Student: The target is a nucleotidyltransferase from Thermoplasmata, possibly just one domain of it: MFEDKIRMIVDRVTEHYDPKAIIVFGSVARGDSTEDSDLDIAIIMDSDLSEHERNVKVRVCIGSIGMAMDLLVFTPEEIEAERDDESSIISEIMRTGKVVYGFARVCGVVEGLC

The starting nanobody, numbered sequentially along its chain, is: QVQLQESGGGLVQAGGSLRLSCAASEHTFSIAAVGWFRQAPGKEREFVAAIIWYGSNTYYADSVKGRFTISRDNAKRTQYLQMSSLKPEDTAVYYCAAFEANANDEFTYDNYYWGQGTQVTVSS

Predicted complex (target, then binder):
């Protein structure tokens, strides 16, 4: 099911990167997905690479998960720049997305985790 | 609302073992991690262990590394804390926790649910 695919993504990304968050959005996050739905993933991480280079490298890192995946990789600065623009995909991700990873990287949110 | 219930606490001799369980009444997609905290008399609550719900990452306080193991059974909506080589300083009320994160609060877990706690007492 989608849960196993999400675990694969989280494990593969966190093995090689230090993301601030991994977010599921789109139909799976809304709960209206079908068997033919893509898995829509946004990853937020610090990076000096261009958007295109980040996406390619992270997609190669994840590899095949046995279903179609749409992947977007943003920096925190890119998120903040567009989060209030209702026409942007970033605004949609922030409004509808479900955070599936980010727990261990956020100091001070949960006592003692850093 | 998610309700958490701990079990498995009790009295044990130093060097012994206990397994704590925590069952959730339901799971929501936004629960991103589960874990354990503890509070000894006269001390502040401290982190013990956590596991990512959607992944294999685990985290431990330095004081319990190598002695405690956190795990989960997603089908039962249950997490476990296996405690081994127990010491008197592990005596505390142990609280299970579930951490909710939504993208509107990106980069942070801003809601969490607590159980009522289970007493662990380690005698010397």
């Amino acid at each position: 099911m989608f849960e196993d695919k999400i675990r694969m993504i989280v494990d593969r990304v966190t093995e090689h990167y230090d993301p601030k968050a991994i977010i599921v959005f789109g139909s799976v996050a809304r709960g209206d997905s079908t068997e033919d739905s893509d898995l829509d993933i946004a990853i937020i991480m610090d990076s000096d690479l261009s958007e295109h280079e980040r996406n390619v490298k992270v997609r190669v890192c994840i590899g095949s998960i046995g279903m179609a995946m749409d992947l977007l990789v943003f920096t925190p600065e890119e998120i903040e720049a567009e989060r209030d623009d209702e026409s942007s995909i970033i605004s949609e991700i922030m409004r509808t997305g479900k955070v599936v990873y980010g727990f261990a990287r956020v100091c001070g949110v949960v006592e003692g985790l850093c | 609302q998610v309700q958490l219930q701990e079990s498995g606490g009790g009295l044990v001799q130093a060097g012994g073992s206990l397994r704590l369980s925590c069952a959730a009444s339901e799971h929501t997609f936004s629960i991103a991690a589960v874990g354990w905290f503890r509070q000894a008399p006269g001390k502040e609550r401290e982190f013990v262990a956590a596991i990512i719900w959607y992944g294999s990452n685990t985290y431990y306080a330095d004081s319990v590394k190598g002695r405690f193991t956190i795990s989960r059974d997603n089908a039962k909506r249950t997490q476990y804390l296996q405690m081994s080589s127990l010491k008197p300083e592990d005596t505390a009320v142990y609280y299970c926790a579930a951490f909710e994160a939504n993208a509107n609060d990106e980069f942070t877990y801003d809601n969490y649910y607590w159980g009522q706690g289970t007493q662990v007492t380690v005698s010397s």

Tutor: Every structure and outcome here is a computed prediction, with nothing measured in a lab.

Student: The first round changes the binder's Tyr54 to Val. In CDR2, that tyrosine rests against the target's Glu3, Ile6 and Val100. What happens?

Tutor: Predicted affinity falls sharply, and no reliable binding pose emerges. Valine is probably too short to bridge the target's helix and strand as the ring does.

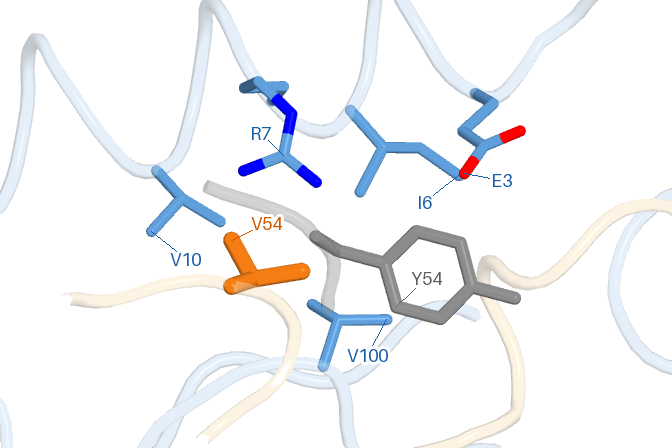
Tyr54 to Val near the target's Glu3, Ile6, Arg7, Val10 and Val100, with the old side chain gray, the new one orange and target residues blue. Dashes in these pictures mark polar contacts in a single prediction; the description keeps to bonds found in a majority of the models.

Student: What about Asp110 to Tyr in CDR3, where the aspartate only grazes the target's Val109?

Tutor: It is predicted to be harmless, with no gain, so the starting design remains the current lead. The ring settles against Val109 and the binder's Phe107 reaches the target's Ile79, but binder Ala103 loses its packing with target Gly97. These shifts may cancel out.

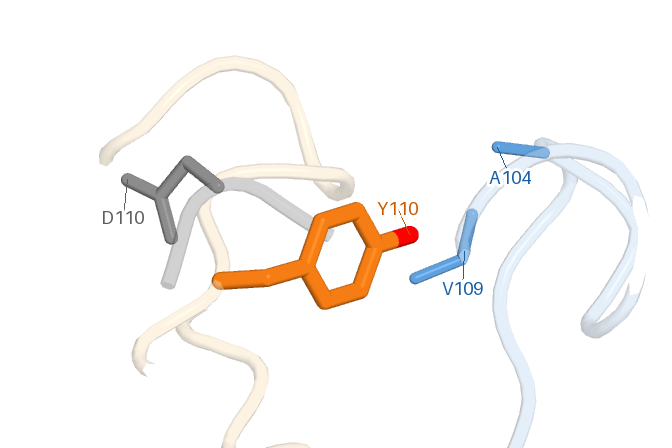
Asp110 to Tyr beside the target's Ala104 and Val109.

Student: Next is Ala103 to Ile, also in CDR3. The alanine touches the target's Ile23, Met94 and Gly97, and shares a backbone hydrogen bond with Gly97.

Tutor: This variant outperforms in silico and becomes the current lead. Isoleucine keeps all three neighbors and adds the target's Val99. The backbone bond disappears, as does one between binder Trp53 and target Arg7, but filling this hydrophobic patch more fully seems to outweigh both losses.

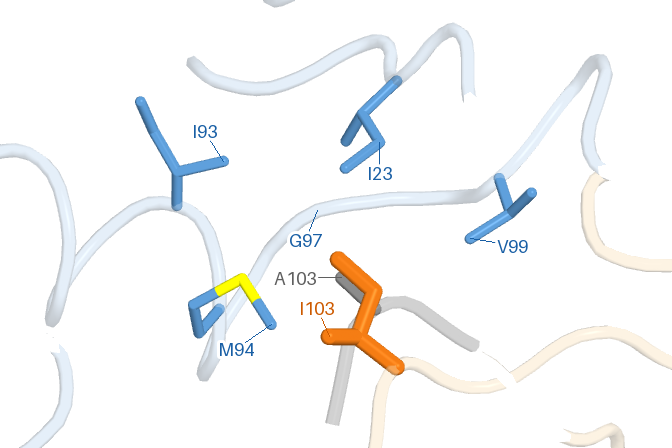
Ala103 to Ile among the target's Ile23, Ile93, Met94, Gly97 and Val99.

Student: In the same loop, Ala101 lies against the target's Val99. How does Ala101 to Asp fare?

Tutor: It is expected to be a much weaker binder, and it has no dependable pose. Pressing a carboxylate against valine would likely strip away its water without offering a polar partner.

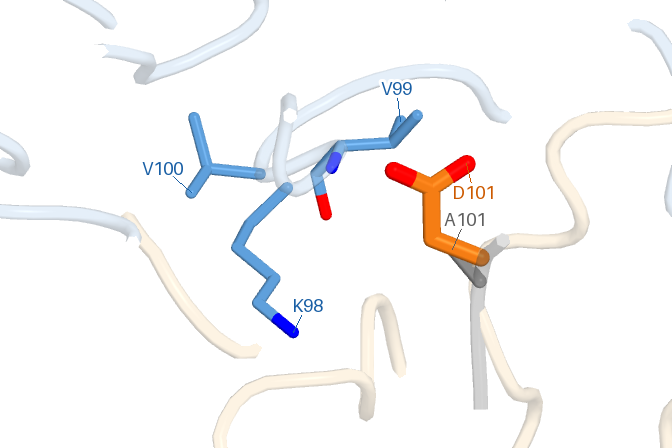
Ala101 to Asp, overlaid on the earlier design's pose, with the target's Lys98, Val99 and Val100.

Student: In the current lead, CDR2's Asn57 brushes the target's Asp11, Thr14 and Tyr101. What does Asn57 to Glu do?

Tutor: It is predicted to be very harmful and is not kept. The complex has no convincing arrangement, so the cause is uncertain, though a negative charge near Asp11 could be repelled.

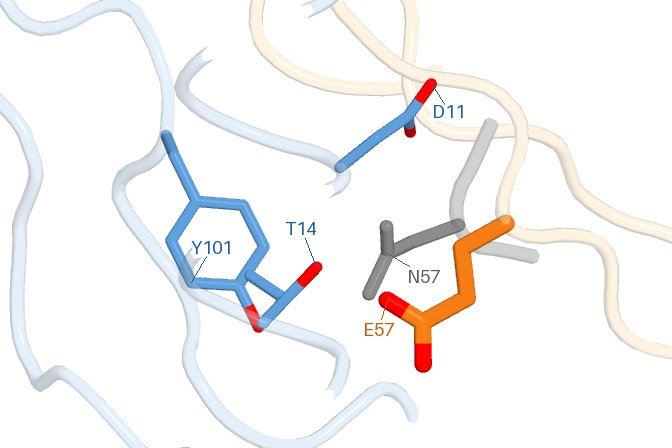
Asn57 to Glu near the target's Asp11, Thr14 and Tyr101.

Student: And Asn57 to Ile, beside those same three residues?

Tutor: That underperforms badly in silico. Isoleucine does lean on Thr14, and binder Ser30 gains contact with target Lys98, so the contacts don't explain the drop. Since an uncharged replacement also suffers, asparagine's small size and polar amide may matter here.

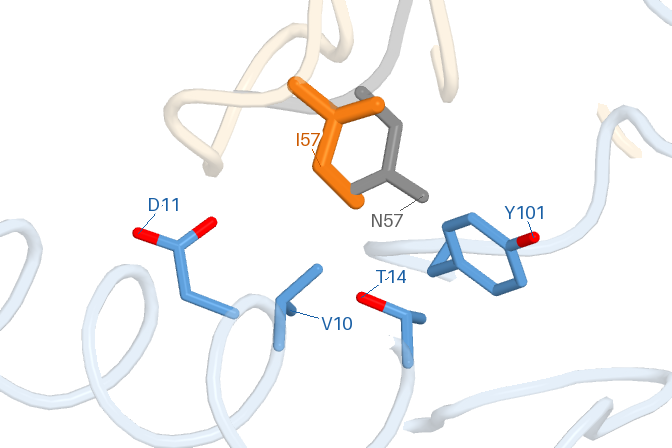
Asn57 to Ile with the target's Val10, Asp11, Thr14 and Tyr101.

Student: Ala50, in CDR2, has no consistent contact with the target. What comes of Ala50 to Ser?

Tutor: Predicted affinity falls steeply, and the pose becomes uncertain. No direct contact accounts for it. Perhaps the added hydroxyl disturbs the nanobody's own packing beneath its loops.

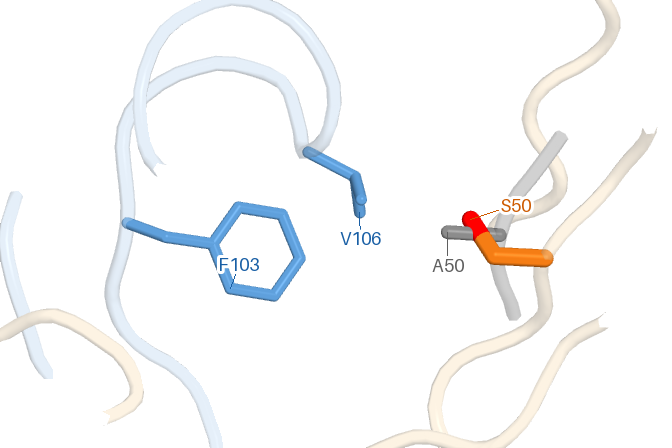
Ala50 to Ser, shown with the target's Phe103 and Val106.

Student: The next round is Asp105 to Thr. This CDR3 aspartate forms a salt bridge with the target's Arg83.

Tutor: Predicted affinity holds about level, and the current lead stays. Threonine only skims the target's Glu80 and Arg83, while binder Tyr109 loses touch with target Val109. The bridge seems to contribute little overall, perhaps because water competes for both charges.

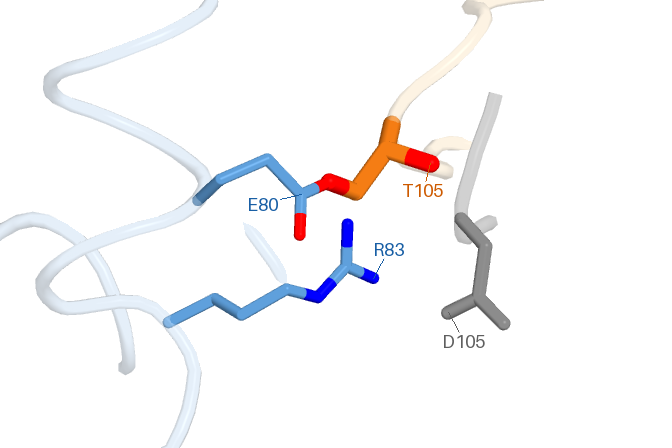
Asp105 to Thr near the target's Glu80 and Arg83.

Student: What about Tyr109 to Leu? In the current lead, that CDR3 ring sits against the target's Val106 and Val109.

Tutor: The replacement is predicted to be harmless, but it isn't adopted. Leucine holds only Val106, and binder Ala32 slips off target Val100. A medium-sized hydrophobic side chain appears to be enough here.

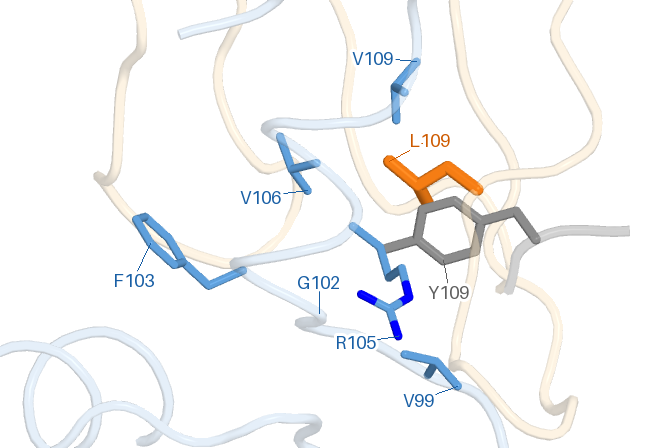
Tyr109 to Leu with the target's Val99, Gly102, Phe103, Arg105, Val106 and Val109.

Student: Back in CDR2, Asn57 still lightly touches the target's Asp11, Thr14 and Tyr101. How about Asn57 to Phe?

Tutor: It is expected to be a weaker binder, though less severely so than with Glu or Ile. The ring meets Thr14 and Tyr101, while binder Ala32 loses target Val100. That new packing may partly compensate, but all three replacements suggest that this spot prefers a small, neutral, polar residue.

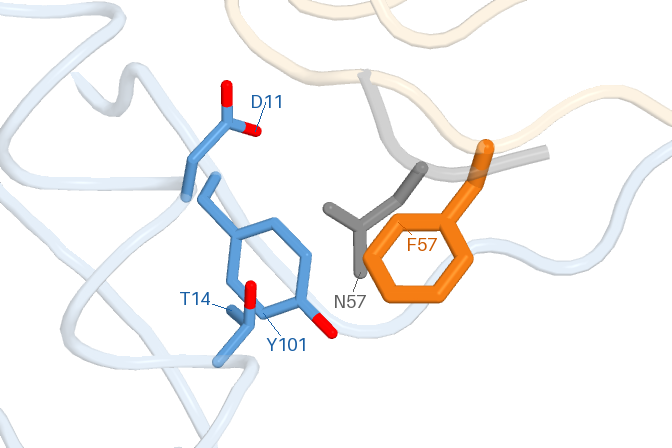
Asn57 to Phe beside the target's Asp11, Thr14 and Tyr101.

Student: Asn102 in CDR3 makes no lasting contact with the target. What happens with Asn102 to Thr?

Tutor: Predicted affinity rises, and this becomes the current lead, with Thr102 joining Ile103. Threonine just reaches the target's Gly97 and Val99, and binder Trp53 regains its backbone hydrogen bond with target Arg7. Such light contact suggests an indirect benefit, perhaps a branched side chain steadying the loop.

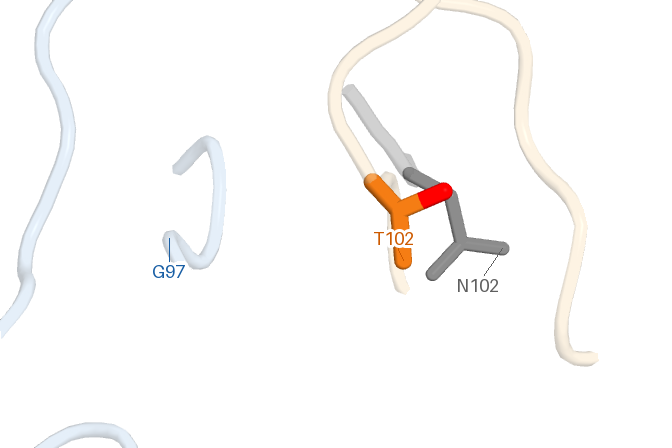
Asn102 to Thr near the target's Gly97.

Student: Then comes Ile52 to Arg in CDR2, where isoleucine rests on the target's Tyr101.

Tutor: It is expected to be a stronger binder, so Arg52 is carried forward with Thr102 and Ile103. Arginine rests on the same tyrosine, so the contacts alone don't explain the gain. Its flat, positively charged tip can interact favorably with an aromatic ring, which is one possibility.

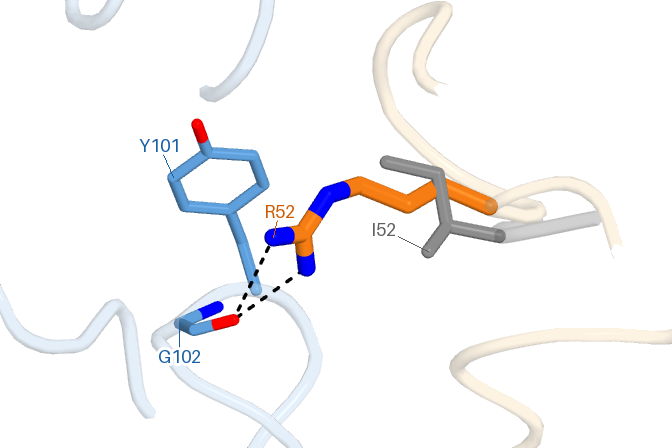
Ile52 to Arg with the target's Tyr101 and Gly102.

Student: The binder's Tyr54 now touches the target's Glu3, Ile6, Arg7, Val10 and Val100. What does Tyr54 to Leu give?

Tutor: A large fall in predicted affinity, with no trustworthy pose. Leucine is longer than valine and still hydrophobic, so the site probably needs more than nonpolar bulk, perhaps tyrosine's broad, flat shape.

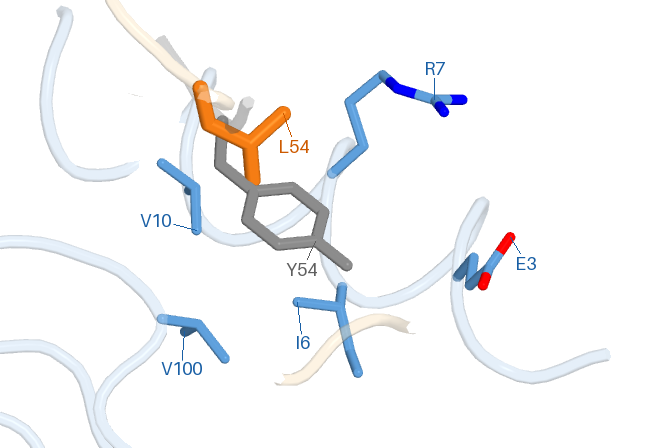
Tyr54 to Leu among the target's Glu3, Ile6, Arg7, Val10 and Val100.

Student: And Ala33 to Asn, at a CDR1 position with no regular target contact?

Tutor: It is predicted to be strongly harmful. Asparagine grazes the target's Gly102 and Phe103, while the binder loses the salt bridges from Arg77 to target Glu3 and from Asp105 to target Arg83. Its Ile103 also leaves target Gly97. Such scattered losses suggest that the extra bulk nudges the whole nanobody out of position.

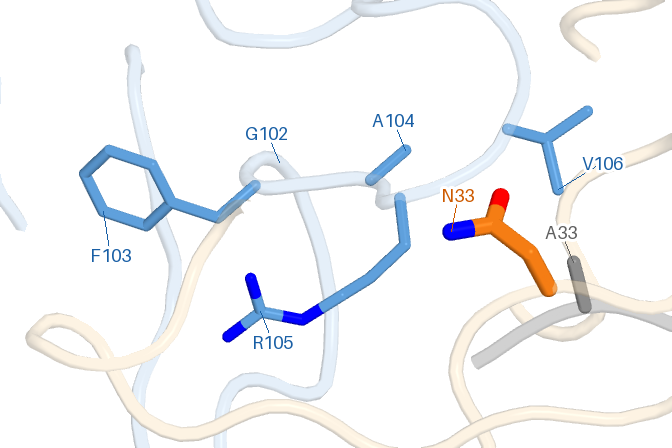
Ala33 to Asn near the target's Gly102, Phe103, Ala104, Arg105 and Val106.

Student: Tyr112 in CDR3 has no stable partner on the target either. How does Tyr112 to Phe compare?

Tutor: It performs about equally in silico, leaving the current lead in place. Without its hydroxyl, the ring lies against the target's Val106 and Cys107, but that contact may be too peripheral to matter.

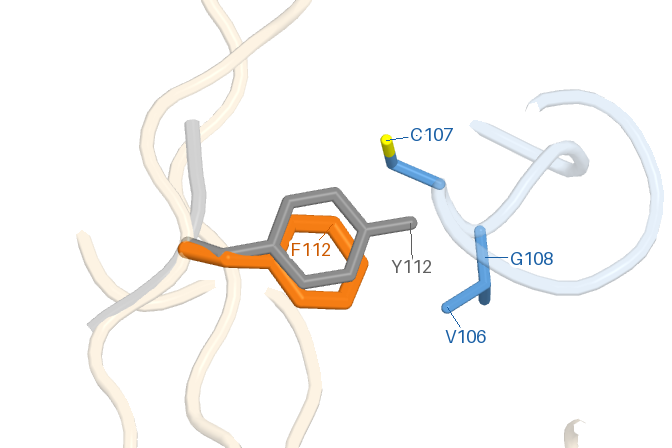
Tyr112 to Phe beside the target's Val106, Cys107 and Gly108.

Student: CDR2's Trp53 lies against the target's Glu3, hydrogen-bonds to it, and has that backbone bond with Arg7. What about Trp53 to Tyr?

Tutor: Predicted affinity is essentially unchanged, so tryptophan stays. Tyrosine preserves all three interactions, presumably because it also combines a ring with a hydrogen-bond donor.

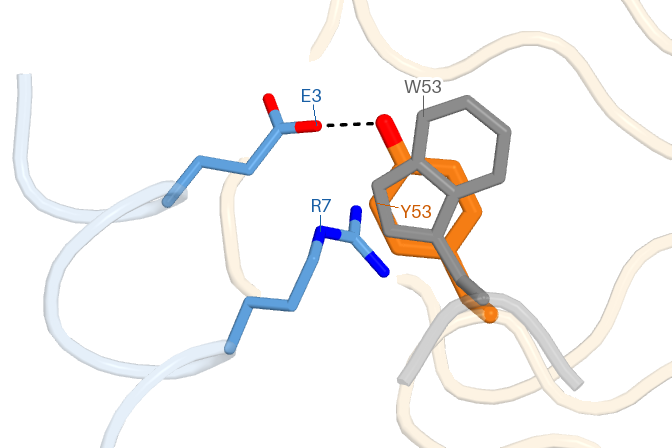
Trp53 to Tyr with the target's Glu3 and Arg7.

Student: And Trp53 to Gln, at the same spot against Glu3 and Arg7?

Tutor: That is predicted to be harmless too, and is not taken up. Glutamine retains only the backbone bond with Arg7. Binder Arg77 loses its bridge to Glu3, and binder Phe107 loses target Val99. However, the binder's His27 now packs against Glu3 and its Thr28 forms a backbone hydrogen bond with it, which may compensate. A ring seems optional here.

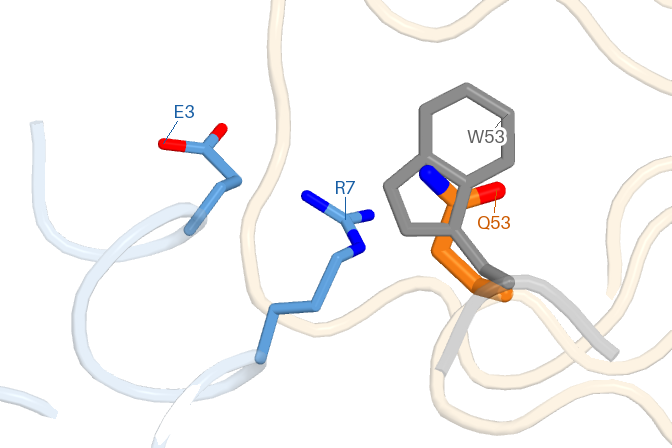
Trp53 to Gln with the target's Glu3 and Arg7.

Student: The binder's Arg52 leans on the target's Tyr101. What follows from Arg52 to Tyr?

Tutor: It underperforms by a wide margin in silico, so arginine stays. Tyrosine keeps the Tyr101 contact and adds a hydrogen bond to the backbone of target Gly102. But binder Trp53 loses its packing with Glu3 and its backbone bond with Arg7. Ile, Arg and Tyr all reach Tyr101, so the difference may be that a rigid ring displaces the neighboring loop.

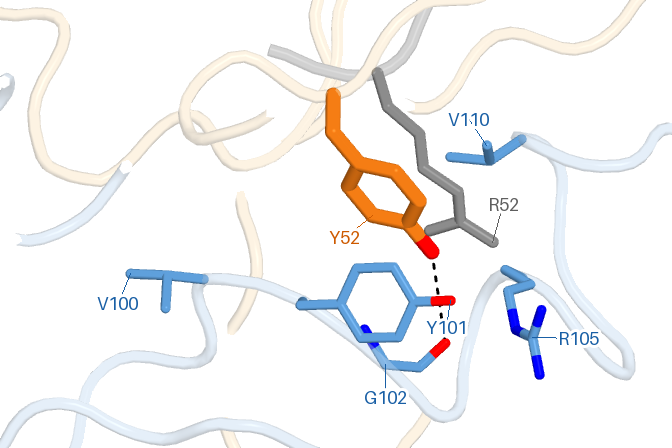
Arg52 to Tyr with the target's Val100, Tyr101, Gly102, Arg105 and Val110.

Student: What about Tyr54 to His, where tyrosine spans the target's Glu3, Ile6, Arg7, Val10 and Val100?

Tutor: It is expected to be a far weaker binder, again without a credible pose. Histidine is aromatic but smaller and more polar. Together with Val and Leu, it suggests that this site needs a large, mostly hydrophobic ring.

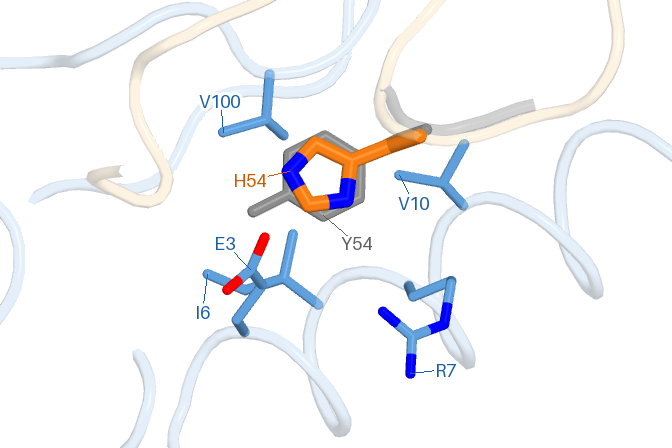
Tyr54 to His among the target's Glu3, Ile6, Arg7, Val10 and Val100.

Student: Which design comes out best overall?

Tutor: The one combining Ile52 to Arg, Asn102 to Thr and Ala103 to Ile. It is expected to be a much stronger binder than the starting design, although its modelled interface is only moderately certain. Its sequence is: QVQLQESGGGLVQAGGSLRLSCAASEHTFSIAAVGWFRQAPGKEREFVAAIRWYGSNTYYADSVKGRFTISRDNAKRTQYLQMSSLKPEDTAVYYCAAFEATINDEFTYDNYYWGQGTQVTVSS

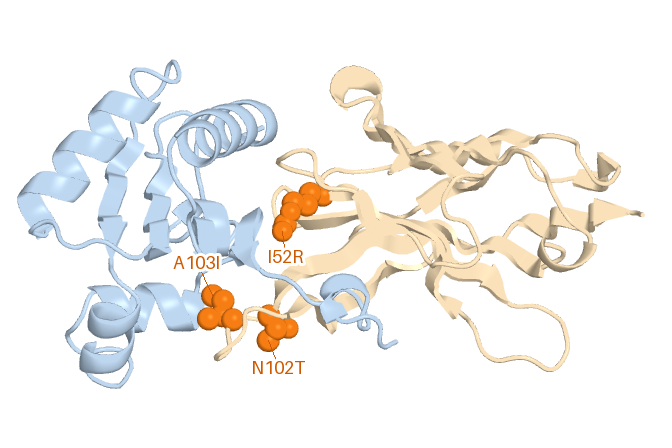
The final complex, with the target pale blue, the binder pale orange and the side chains that differ from the start as orange spheres.

Student: So what does this target want from a binder?

Tutor: The predictions favor two largely hydrophobic anchors. One is Tyr54, lying between the target's first helix and Val100. The other is Ile103, covering the target's Met94, Gly97 and Val99. Around them, the binder's Phe29 meets target Ile6, Val24, Val28 and Lys98, and its Phe107 meets target Ala21 and Val99, though neither was varied.

They also favor arginine at binder position 52, against the target's Tyr101, and threonine at 102. Binder positions 33, 50 and 101 do best as alanine and 57 as asparagine among the residues tried, even though most of them make little direct contact. Positions 53, 105, 109, 110 and 112 look more forgiving.

The predictions argue against shrinking Tyr54, putting a tyrosine ring at 52, and placing negative charge beside the target's Val99 or Asp11. They also disfavor larger side chains at 33, 50 or 57, even where these add contacts.